# Substitutions in an antibody Fv directed at a DUF3019 protein

The target was a DUF3019 domain-containing protein from Thalassotalea euphylliae.

Target sequence: MLSLPTSAATWQVQPKVCITRDANQTCRLELTILFPPSTSGEFCLYLHQVNQPAQQVKCWLRLPEQETLPISYQASSQLLLKNELAQVVQRAELEVKTLTTRRKRVRAPWSFF

Starting Fv, numbered sequentially along each chain: VH: EVHLQQSGPELVKPGASVKMSCKTSGYTFTDGEIHWMKQSHGKSLEWIGGINIRYDYITYNQKFKVRATLTVGRSSSTAYMDLRSLTSEDSAVYYCVRELYVDGILIAVWGAGTTVTVSS VL: DIVLTQSPGSLTVSLGQRATISCRASESVNEGSKKLLHWYQQKPGQSPKLLIYRASNLAFGIPARFNGSGSGTDFALTINPVEADDVATYFCQQIKNDVRTFGGGTKLEIK

Modelled complex:
């Protein structure tokens, strides 16, 4: 295990932000994950939403170079890749941002007419 | 070689707090995880919690979550456990465990333990 | 939490015999193909020592007379042949779902 900067050995996860129209809307994304090269062994991916147990999403007997998979979450969460001993070896934050539905202030003088 | 040095025994009164330390050596401190275990006299082991040091990913046994806090001092290569609101049921030996996965092999090294005695 | 039930609670064997210790989980401890169960040995007055990880892999420096087997909910530790140095309490541990639990232990004694 090298102690290099995380950007040299870190997976890439996109997208990491989900924008919803209201706070109760479930985020449904198709994630694309690029795994660092030379990663061997079995790994499992987990979604850990706040105040919920971590949920296993998928396992691989050998990590691919790229994976695309659907994911659903309602609150900001952590995406965790765990090795054969269930130790975290990659981590990403998944965010939920709710658009503030603020109507533009348009003063219509006489909408009744 | 991995070595763990745990802080000395603690004698405290009910309601008090203790903060135990676990100084590690061998391998890079941020590699792997440190876990804390409780062993009551002559009894089985209980897991208290663990920390993945590189990512500050901390997990707790729900039984201990409100009373235990796990931290690390990276510059001193030391892990800490703060256990609060102690009762006689907390009298036990507390172990830290360093877990590393090196070349496909699990290395799990236990400290010698910190004995906590809660006396009324 | 996953409950681990060890049997027997204690076991007395003669030197050179086979000892088998069972660990049963209340639900599967597999994640993918990984069997997230470890075995520990604790000799009197000492800290636990890792024997077997992921059900069947010998830890560093552990002699081949220790053998782990099983999958899912049923696991076993076999010691064959038993030697005098094996007097200890043996624990199974599962590590699934970021929650670790231990079996109650099995005390091995020599006749």
């Amino acid at each position: 295990m090298l102690s290099l900067p995380t950007s040299a050995a870190t997976w890439q996860v996109q997208p990491k932000v989900c924008i919803t129209r209201d706070a109760n809307q479930t985020c449904r994304l198709e994630l694309t994950i690029l795994f660092p090269p030379s990663t061997s062994g079995e790994f499992c991916l987990y979604l850990h939403q706040v105040n919920q147990p971590a949920q296993q999403v998928k396992c691989w007997l050998r990590l691919p170079e790229q994976e695309t998979l659907p994911i659903s979450y309602q609150a900001s969460s952590q995406l965790l890749l765990k090795n054969e001993l269930a130790q975290v070896v990659q981590r990403a934050e998944l965010e939920v941002k709710t658009l503030t539905t603020r109507r533009k202030r348009v003063r219509a003088p006489w909408s009744f007419f | 070689e991995v070595h763990l040095q745990q802080s000395g025994p603690e004698l405290v009164k009910p309601g008090a707090s203790v903060k135990m330390s676990c100084k590690t050596s061998g391998y890079t401190f941020t590699d792997g995880e440190i876990h804390w275990m409780k062993q009551s006299h002559g009894k089985s082991l209980e897991w208290i919690g663990g920390i993945n040091i590189r990512y500050d990913y901390i997990t707790y046994n729900q039984k201990f979550k409100v009373r235990a806090t796990l931290t690390v001092g990276r510059s001193s290569s030391t892990a800490y456990m703060d256990l609060r609101s102690l009762t006689s049921e907390d009298s036990a030996v507390y172990y830290c465990v360093r877990e590393l996965y090196v070349d496909g092999i699990l290395i799990a090294v236990w400290g010698a333990g910190t004995t906590v005695t809660v006396s009324s | 939490d996953i409950v681990l039930t060890q049997s027997p609670g204690s076991l007395t064997v003669s030197l050179g015999q086979r000892a088998t210790i069972s660990c049963r989980a209340s639900e599967s401890v597999n994640e993918g193909s990984k069997k997230l169960l470890h075995w520990y040995q604790q000799k009197p007055g000492q800290s636990p020592k890792l024997l077997i990880y992921r059900a069947s892999n010998l830890a560093f420096g552990i002699p081949a007379r220790f053998n782990g087997s099983g999958s899912g909910t049923d696991f076993a530790l076999t010691i064959n042949p038993v030697e005098a140095d094996d007097v200890a309490t043996y624990f199974c541990q599962q590590i699934k779902n970021d929650v670790r639990t231990f079996g109650g232990g099995t005390k091995l004694e020599i006749k």

All structures and effects described here are computed predictions, plausible but not verified by experiment.

## The first two VH loops and the VL surface

The first design combined VH G32E with VL Y53G. The CDR-H1 glycine had no steady contact with the target, and the framework tyrosine only grazed target L85. Predicted binding was much weaker, and no reliable complex emerged. Such sparse contacts did not explain the loss, so the starting Fv remained the template, the best design so far.

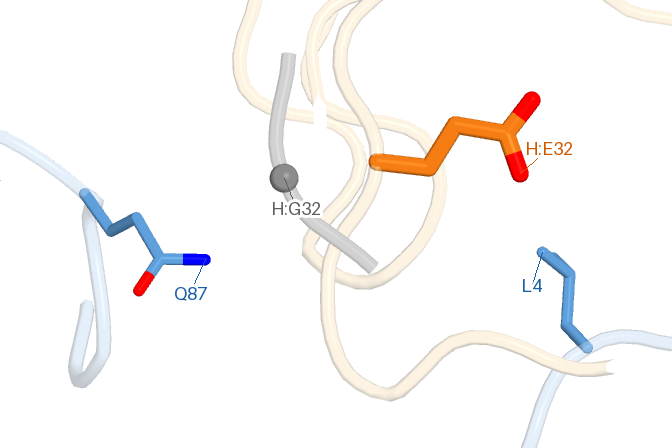
VH G32E near target L4 and Q87, with the old side chain gray, the new one orange and target residues blue. Throughout, dashed lines are the polar contacts of just the one model drawn; the text goes by what most predictions agree on, which may be fewer bonds.

VH Y57W was next paired with VL L36F. In CDR-H2, Y57 hydrogen-bonded to target H48 and lay against H48, Q78, L80 and V88, while VL L36 brushed target E84 and A86. The pair was expected to reduce affinity sharply. The model found no convincing arrangement, perhaps because one or both larger side chains lacked room.

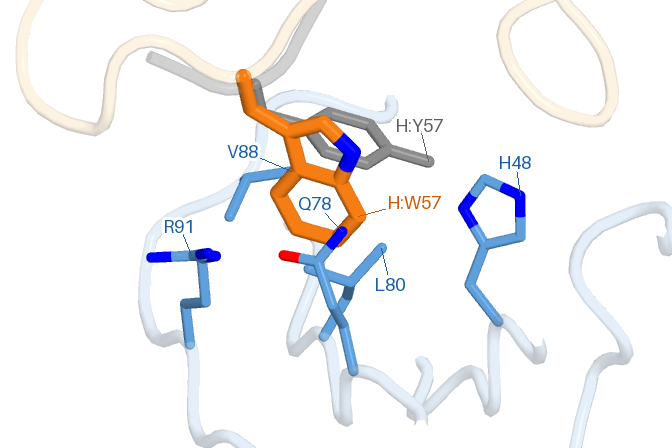
VH Y57W, overlaid on the template's pose, with target H48, Q78, L80, V88 and R91.

VL Y53V/I95V shortened two neighbours of target L85: the lightly touching tyrosine and a CDR-L3 isoleucine that packed against it. This design underperformed in silico. Its placement was uncertain, but two smaller side chains may have left the leucine less well covered.

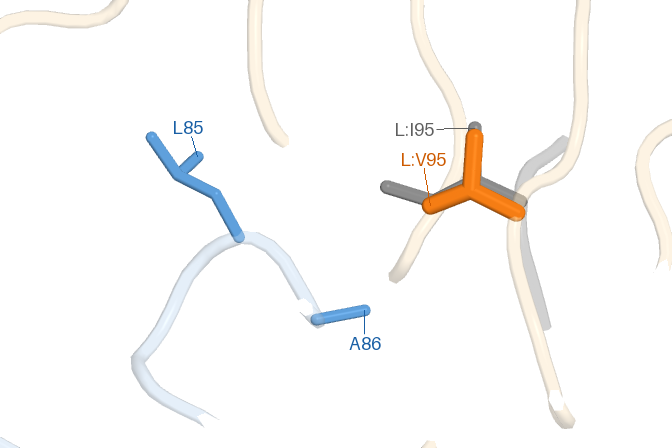
VL I95V beside target L85 and A86.

## CDR-H3 and the target's N83–L85 segment

VH Y101F removed the hydroxyl from a CDR-H3 tyrosine that rested on target N83, E84 and L85 and hydrogen-bonded to E84. Predicted binding was essentially unchanged, and the template kept its tyrosine. Phenylalanine preserved the packing without the hydrogen bond, suggesting that the ring mattered more than its hydroxyl.

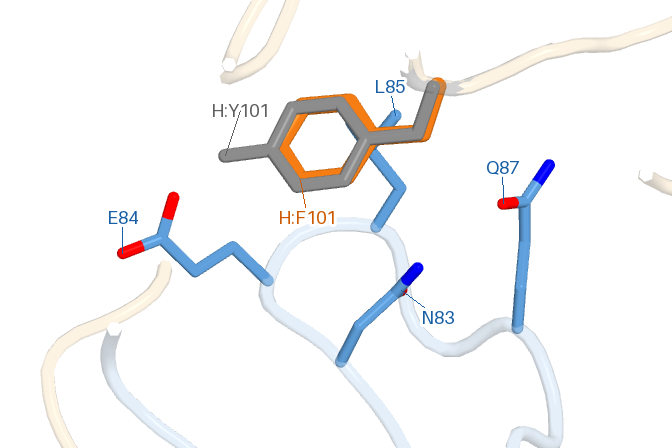
VH Y101F with target N83, E84, L85 and Q87.

In VH L106I/VL E31L, the CDR-H3 leucine had packed against target L85, and the CDR-L1 glutamate had hydrogen-bonded to target Y46. Together the substitutions were predicted to weaken binding greatly, leaving no dependable model of the complex. Leucine could not reproduce the glutamate's bond, although isoleucine's different branching might also have been responsible.

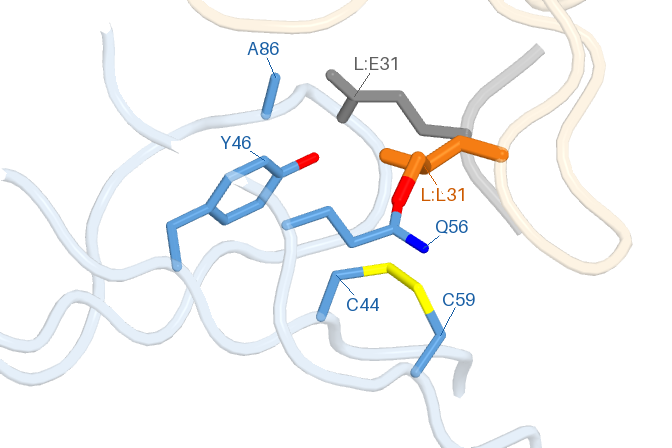
VL E31L among target C44, Y46, Q56, C59 and A86.

VH L106Y changed the same neighbour of target L85 on its own. It was expected to enhance affinity and became the template. The tyrosine still packed against L85, while VH Y55 lost its contact with target V88. The ring may have fitted this setting better than leucine, but the contacts offered no clear explanation.

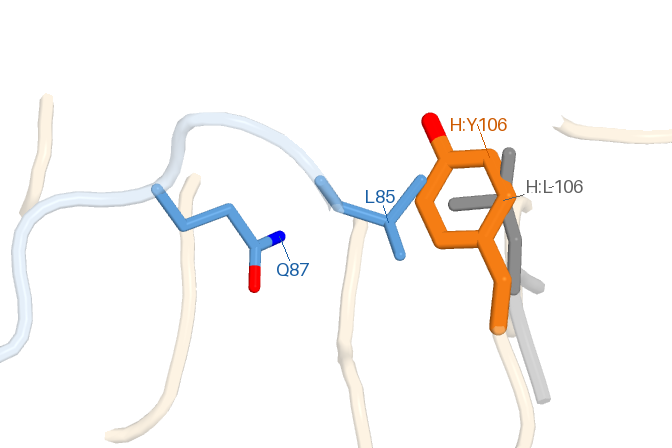
VH L106Y beside target L85 and Q87.

VH Y55N/Y101D replaced two rings with short polar groups. Y55, in CDR-H2, had lain along target V89, Q90 and R91 and bonded to the V89 backbone, while Y101 had covered target N83–L85 and bonded to E84. The design underperformed badly in silico and could not be placed reliably. Lost packing was a likely cause, possibly compounded by an aspartate near the negatively charged E84.

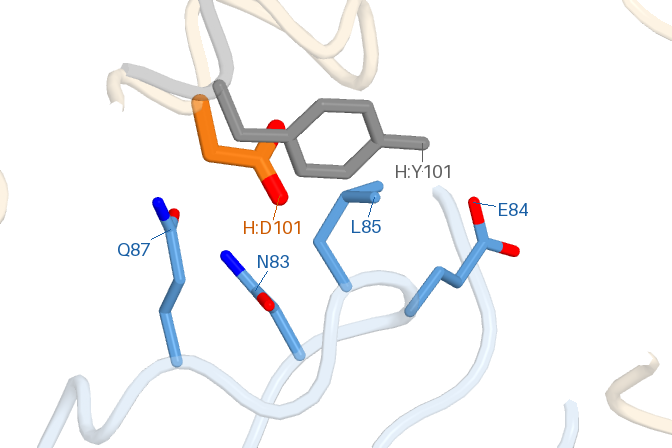
VH Y101D, overlaid on the template's pose, with target N83, E84, L85 and Q87.

## The tyrosines of VH and VL

VH Y57F was combined with VL Y53K. Y57 had bonded to target H48 and packed against Q78, L80 and V88, whereas Y53 had only skimmed target L85. Predicted binding was far weaker, with no credible complex. Either the missing hydroxyl or the loss of the VL ring could have been the cause.

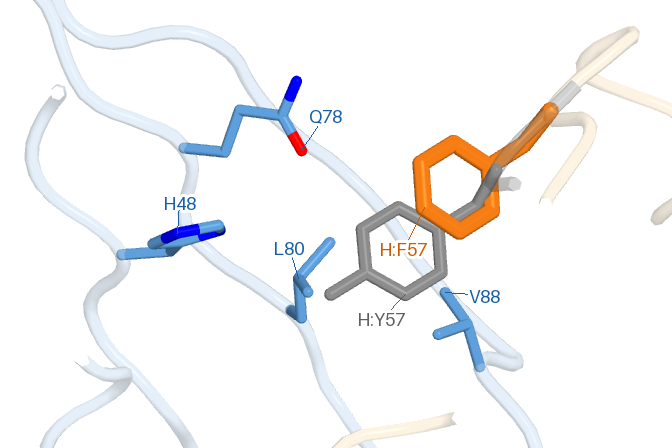
VH Y57F with target H48, Q78, L80 and V88.

VH Y101H/VL Y53T altered the ring covering target N83–L85, along with the framework residue at the edge of L85. A large reduction in affinity was expected, and the binding geometry was unresolved. Histidine is smaller and more polar than the phenylalanine tolerated earlier, but its effect could not be separated from that of the threonine.

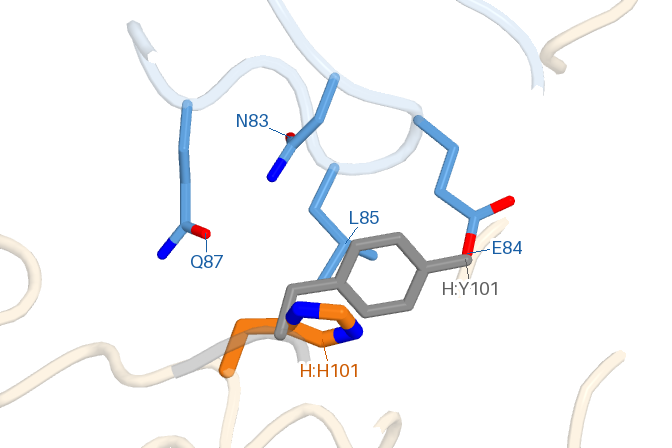
VH Y101H with target N83, E84, L85 and Q87.

VH Y55F/Y106F removed two hydroxyls. Y55 had packed along target V89–R91 and bonded to the V89 backbone, and Y106 had rested on target L85. The pair was predicted to strengthen binding and was carried forward. F55 gave up the V89 bond but regained V88, and its backbone hydrogen-bonded to R91. F106 stayed on L85, and VL S33 gained a backbone bond to target E42. Plain rings apparently suited these partly nonpolar surfaces, though neither substitution could be credited alone.

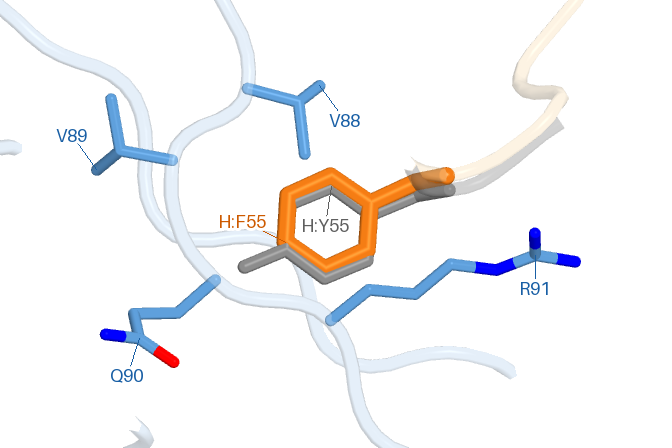
VH Y55F along target V88, V89, Q90 and R91.

## VH along the target's Q87–R91 segment

VH E33K/VL G32S reversed the charge of a CDR-H1 residue lying against target Q87 and added a side chain to a CDR-L1 glycine that lightly touched target E42, Q56 and C59. Predicted binding fell steeply, and no trustworthy structure resulted. Lysine may have fitted poorly beside Q87, or the VL loop may have needed glycine's conformational freedom.

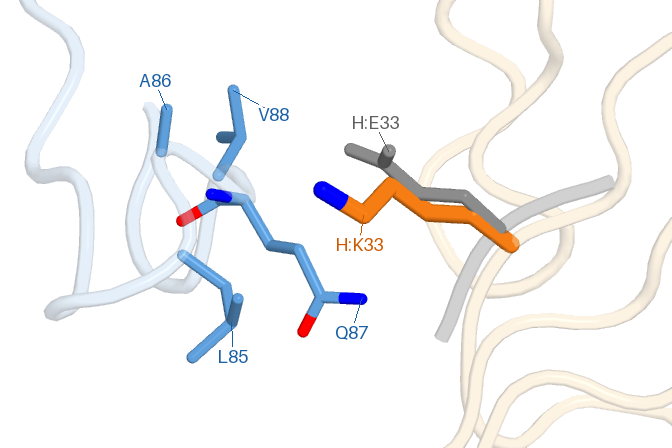
VH E33K, overlaid on the template's pose, with target L85, A86, Q87 and V88.

VH Y57L/Y101N exchanged two rings for smaller side chains. In this template, Y57 packed against target L80, V88 and F112, and Y101 still covered N83–L85 and bonded to E84. The design was expected to reduce affinity. L57 kept V88 and reached R91 but lost L80 and F112, while N101 retained only L85. The smaller residues probably covered too little of the target.

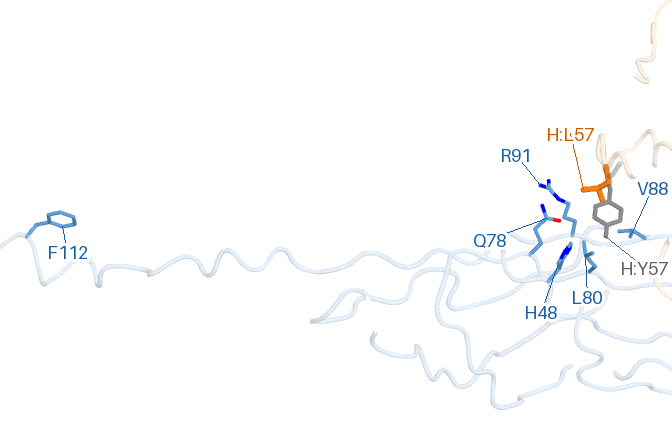
VH Y57L among target H48, Q78, L80, V88, R91 and F112.

VH F55E/L100P replaced the ring spanning target V88–R91 and a CDR-H3 leucine that just reached target Q87. Predicted binding was markedly weaker. The Fv shifted, with E55 keeping the backbone bond to R91 but no longer packing against it, and P100 forming a backbone bond to Q87. VH Y57 gained target R91 and VL E31 packed against target Y46, but VH Y101 lost both E84 and L85. Proline may have distorted CDR-H3, and glutamate was probably a poor partner for the two valines.

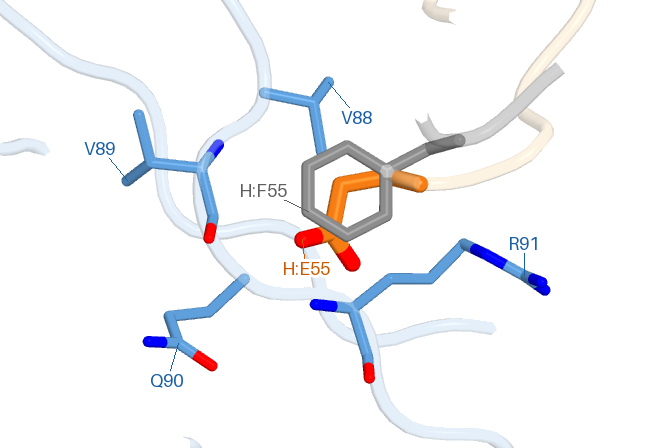
VH F55E along target V88, V89, Q90 and R91.

Both substitutions in VH N52I/F55R lay in CDR-H2, where N52 bonded to the backbone of target V88 and F55 packed along V88–R91. The design underperformed severely in silico, with no well-defined complex. Isoleucine could not supply asparagine's side-chain hydrogen bond, and the new arginine may have been repelled by target R91.

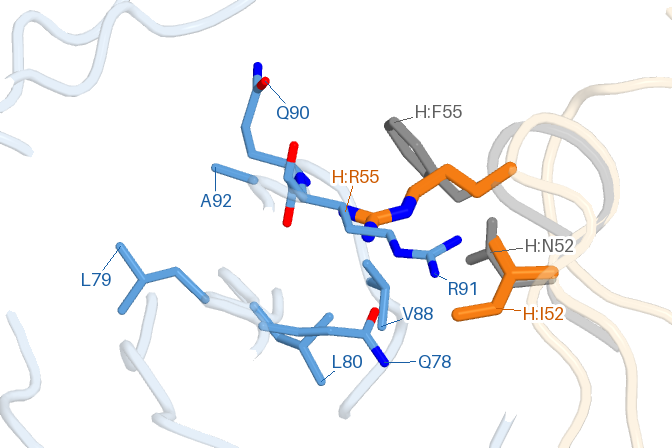
VH N52I/F55R, overlaid on the template's pose, near target Q78, L80, V88, Q90 and R91.

## The charged contacts of VL

VH F106D was paired with VL K34R. F106 had packed against target L85, while K34, in CDR-L1, formed a salt bridge with target E42 and lay against E84. This design outperformed the template in silico and replaced it.

The Fv settled into a shifted position, where D106 made only slight contact with L85. R34 kept the salt bridge, bonded to the backbones of target E42 and N83, and packed against C44. VH R54 also reached target A8 and A9. In exchange, the hydrogen bonds from VH Y101 to E84, VL E31 to Y46 and the VL S33 backbone to E42 were lost. Arginine's ability to donate several hydrogen bonds at once offered a plausible explanation, but the aspartate may also have contributed by permitting the shift.

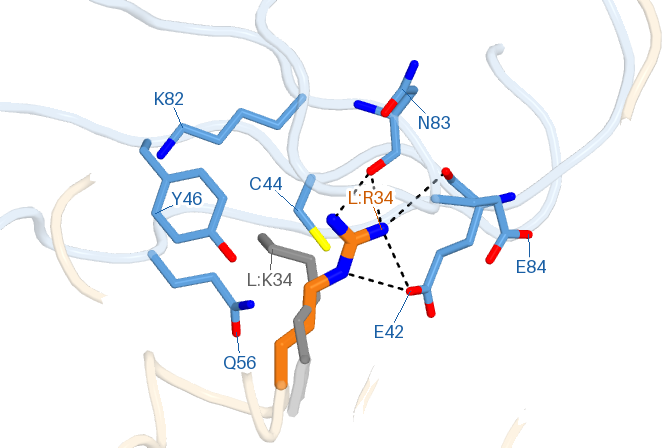
VL K34R, with the old binder overlaid on the new pose, among target E42, C44, Y46, Q56, K82, N83 and E84.

In VL Y53H/D98L, the tyrosine had by now come to pack against target E84 and L85, and the CDR-L3 aspartate formed a salt bridge with target K82. The substitutions were predicted to weaken binding substantially and gave no reliable complex. Leucine could not pair with the lysine's charge, and histidine may have covered L85 less well. The template was retained.

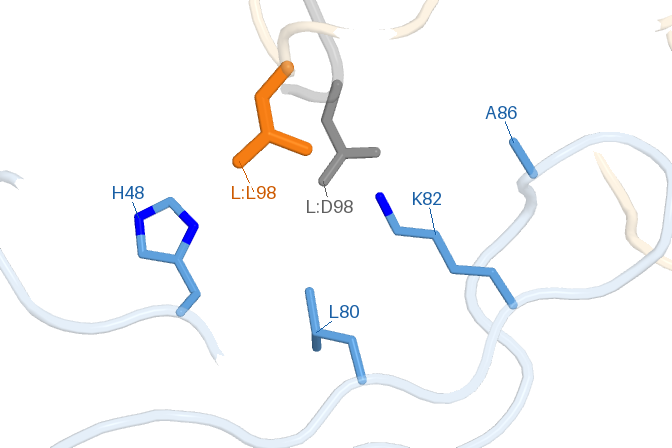
VL D98L, overlaid on the template's pose, with target H48, L80, K82 and A86.

## The overall interface

The best design carried VH Y55F/L106D and VL K34R. Its predicted binding was much stronger than that of the starting Fv, although the modelled interface was only moderately certain.

Best design: VH: EVHLQQSGPELVKPGASVKMSCKTSGYTFTDGEIHWMKQSHGKSLEWIGGINIRFDYITYNQKFKVRATLTVGRSSSTAYMDLRSLTSEDSAVYYCVRELYVDGIDIAVWGAGTTVTVSS VL: DIVLTQSPGSLTVSLGQRATISCRASESVNEGSRKLLHWYQQKPGQSPKLLIYRASNLAFGIPARFNGSGSGTDFALTINPVEADDVATYFCQQIKNDVRTFGGGTKLEIK

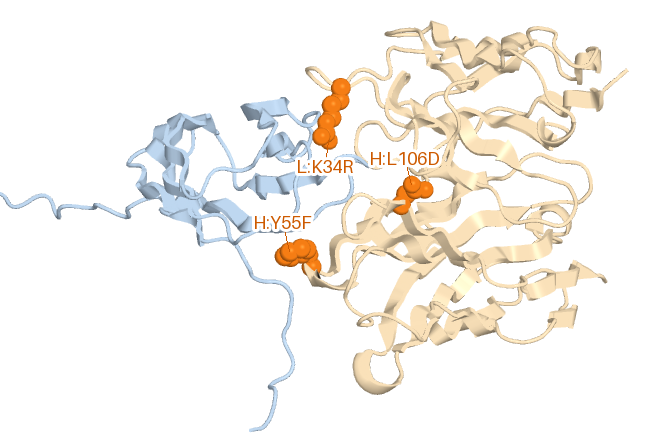
The final complex, with the target pale blue, the binder pale orange and side chains that differ from the start as orange spheres.

The predictions favored aromatic cover over the target's L80–R91 region: VH F55 along V88–R91, VH Y57 on L80 and V88, and VH Y101 with VL Y53 around E84 and L85. Phenylalanine served at VH 55 and 101, whereas every design replacing VH Y57 or VL Y53 fared worse. VH 106 was more permissive, with tyrosine, phenylalanine and aspartate each appearing in an improved design.

Around these rings, the model favored complementary charges and hydrogen bonds. VL R34 and VL R54 met the target's acidic E42, with VL R54 also pairing with E84, and VL D98 paired with target K82. VH N52 and VH R54 bonded to the target backbone, and VH E33 lay against Q87.

The predictions argued against small or charged replacements for the rings at VH 55 and 101, nonpolar replacements for VH N52, VL E31 or VL D98, lysine at VH 33 and proline at VH 100. Each was tested only alongside another substitution, so these cautions remained inferences rather than isolated effects.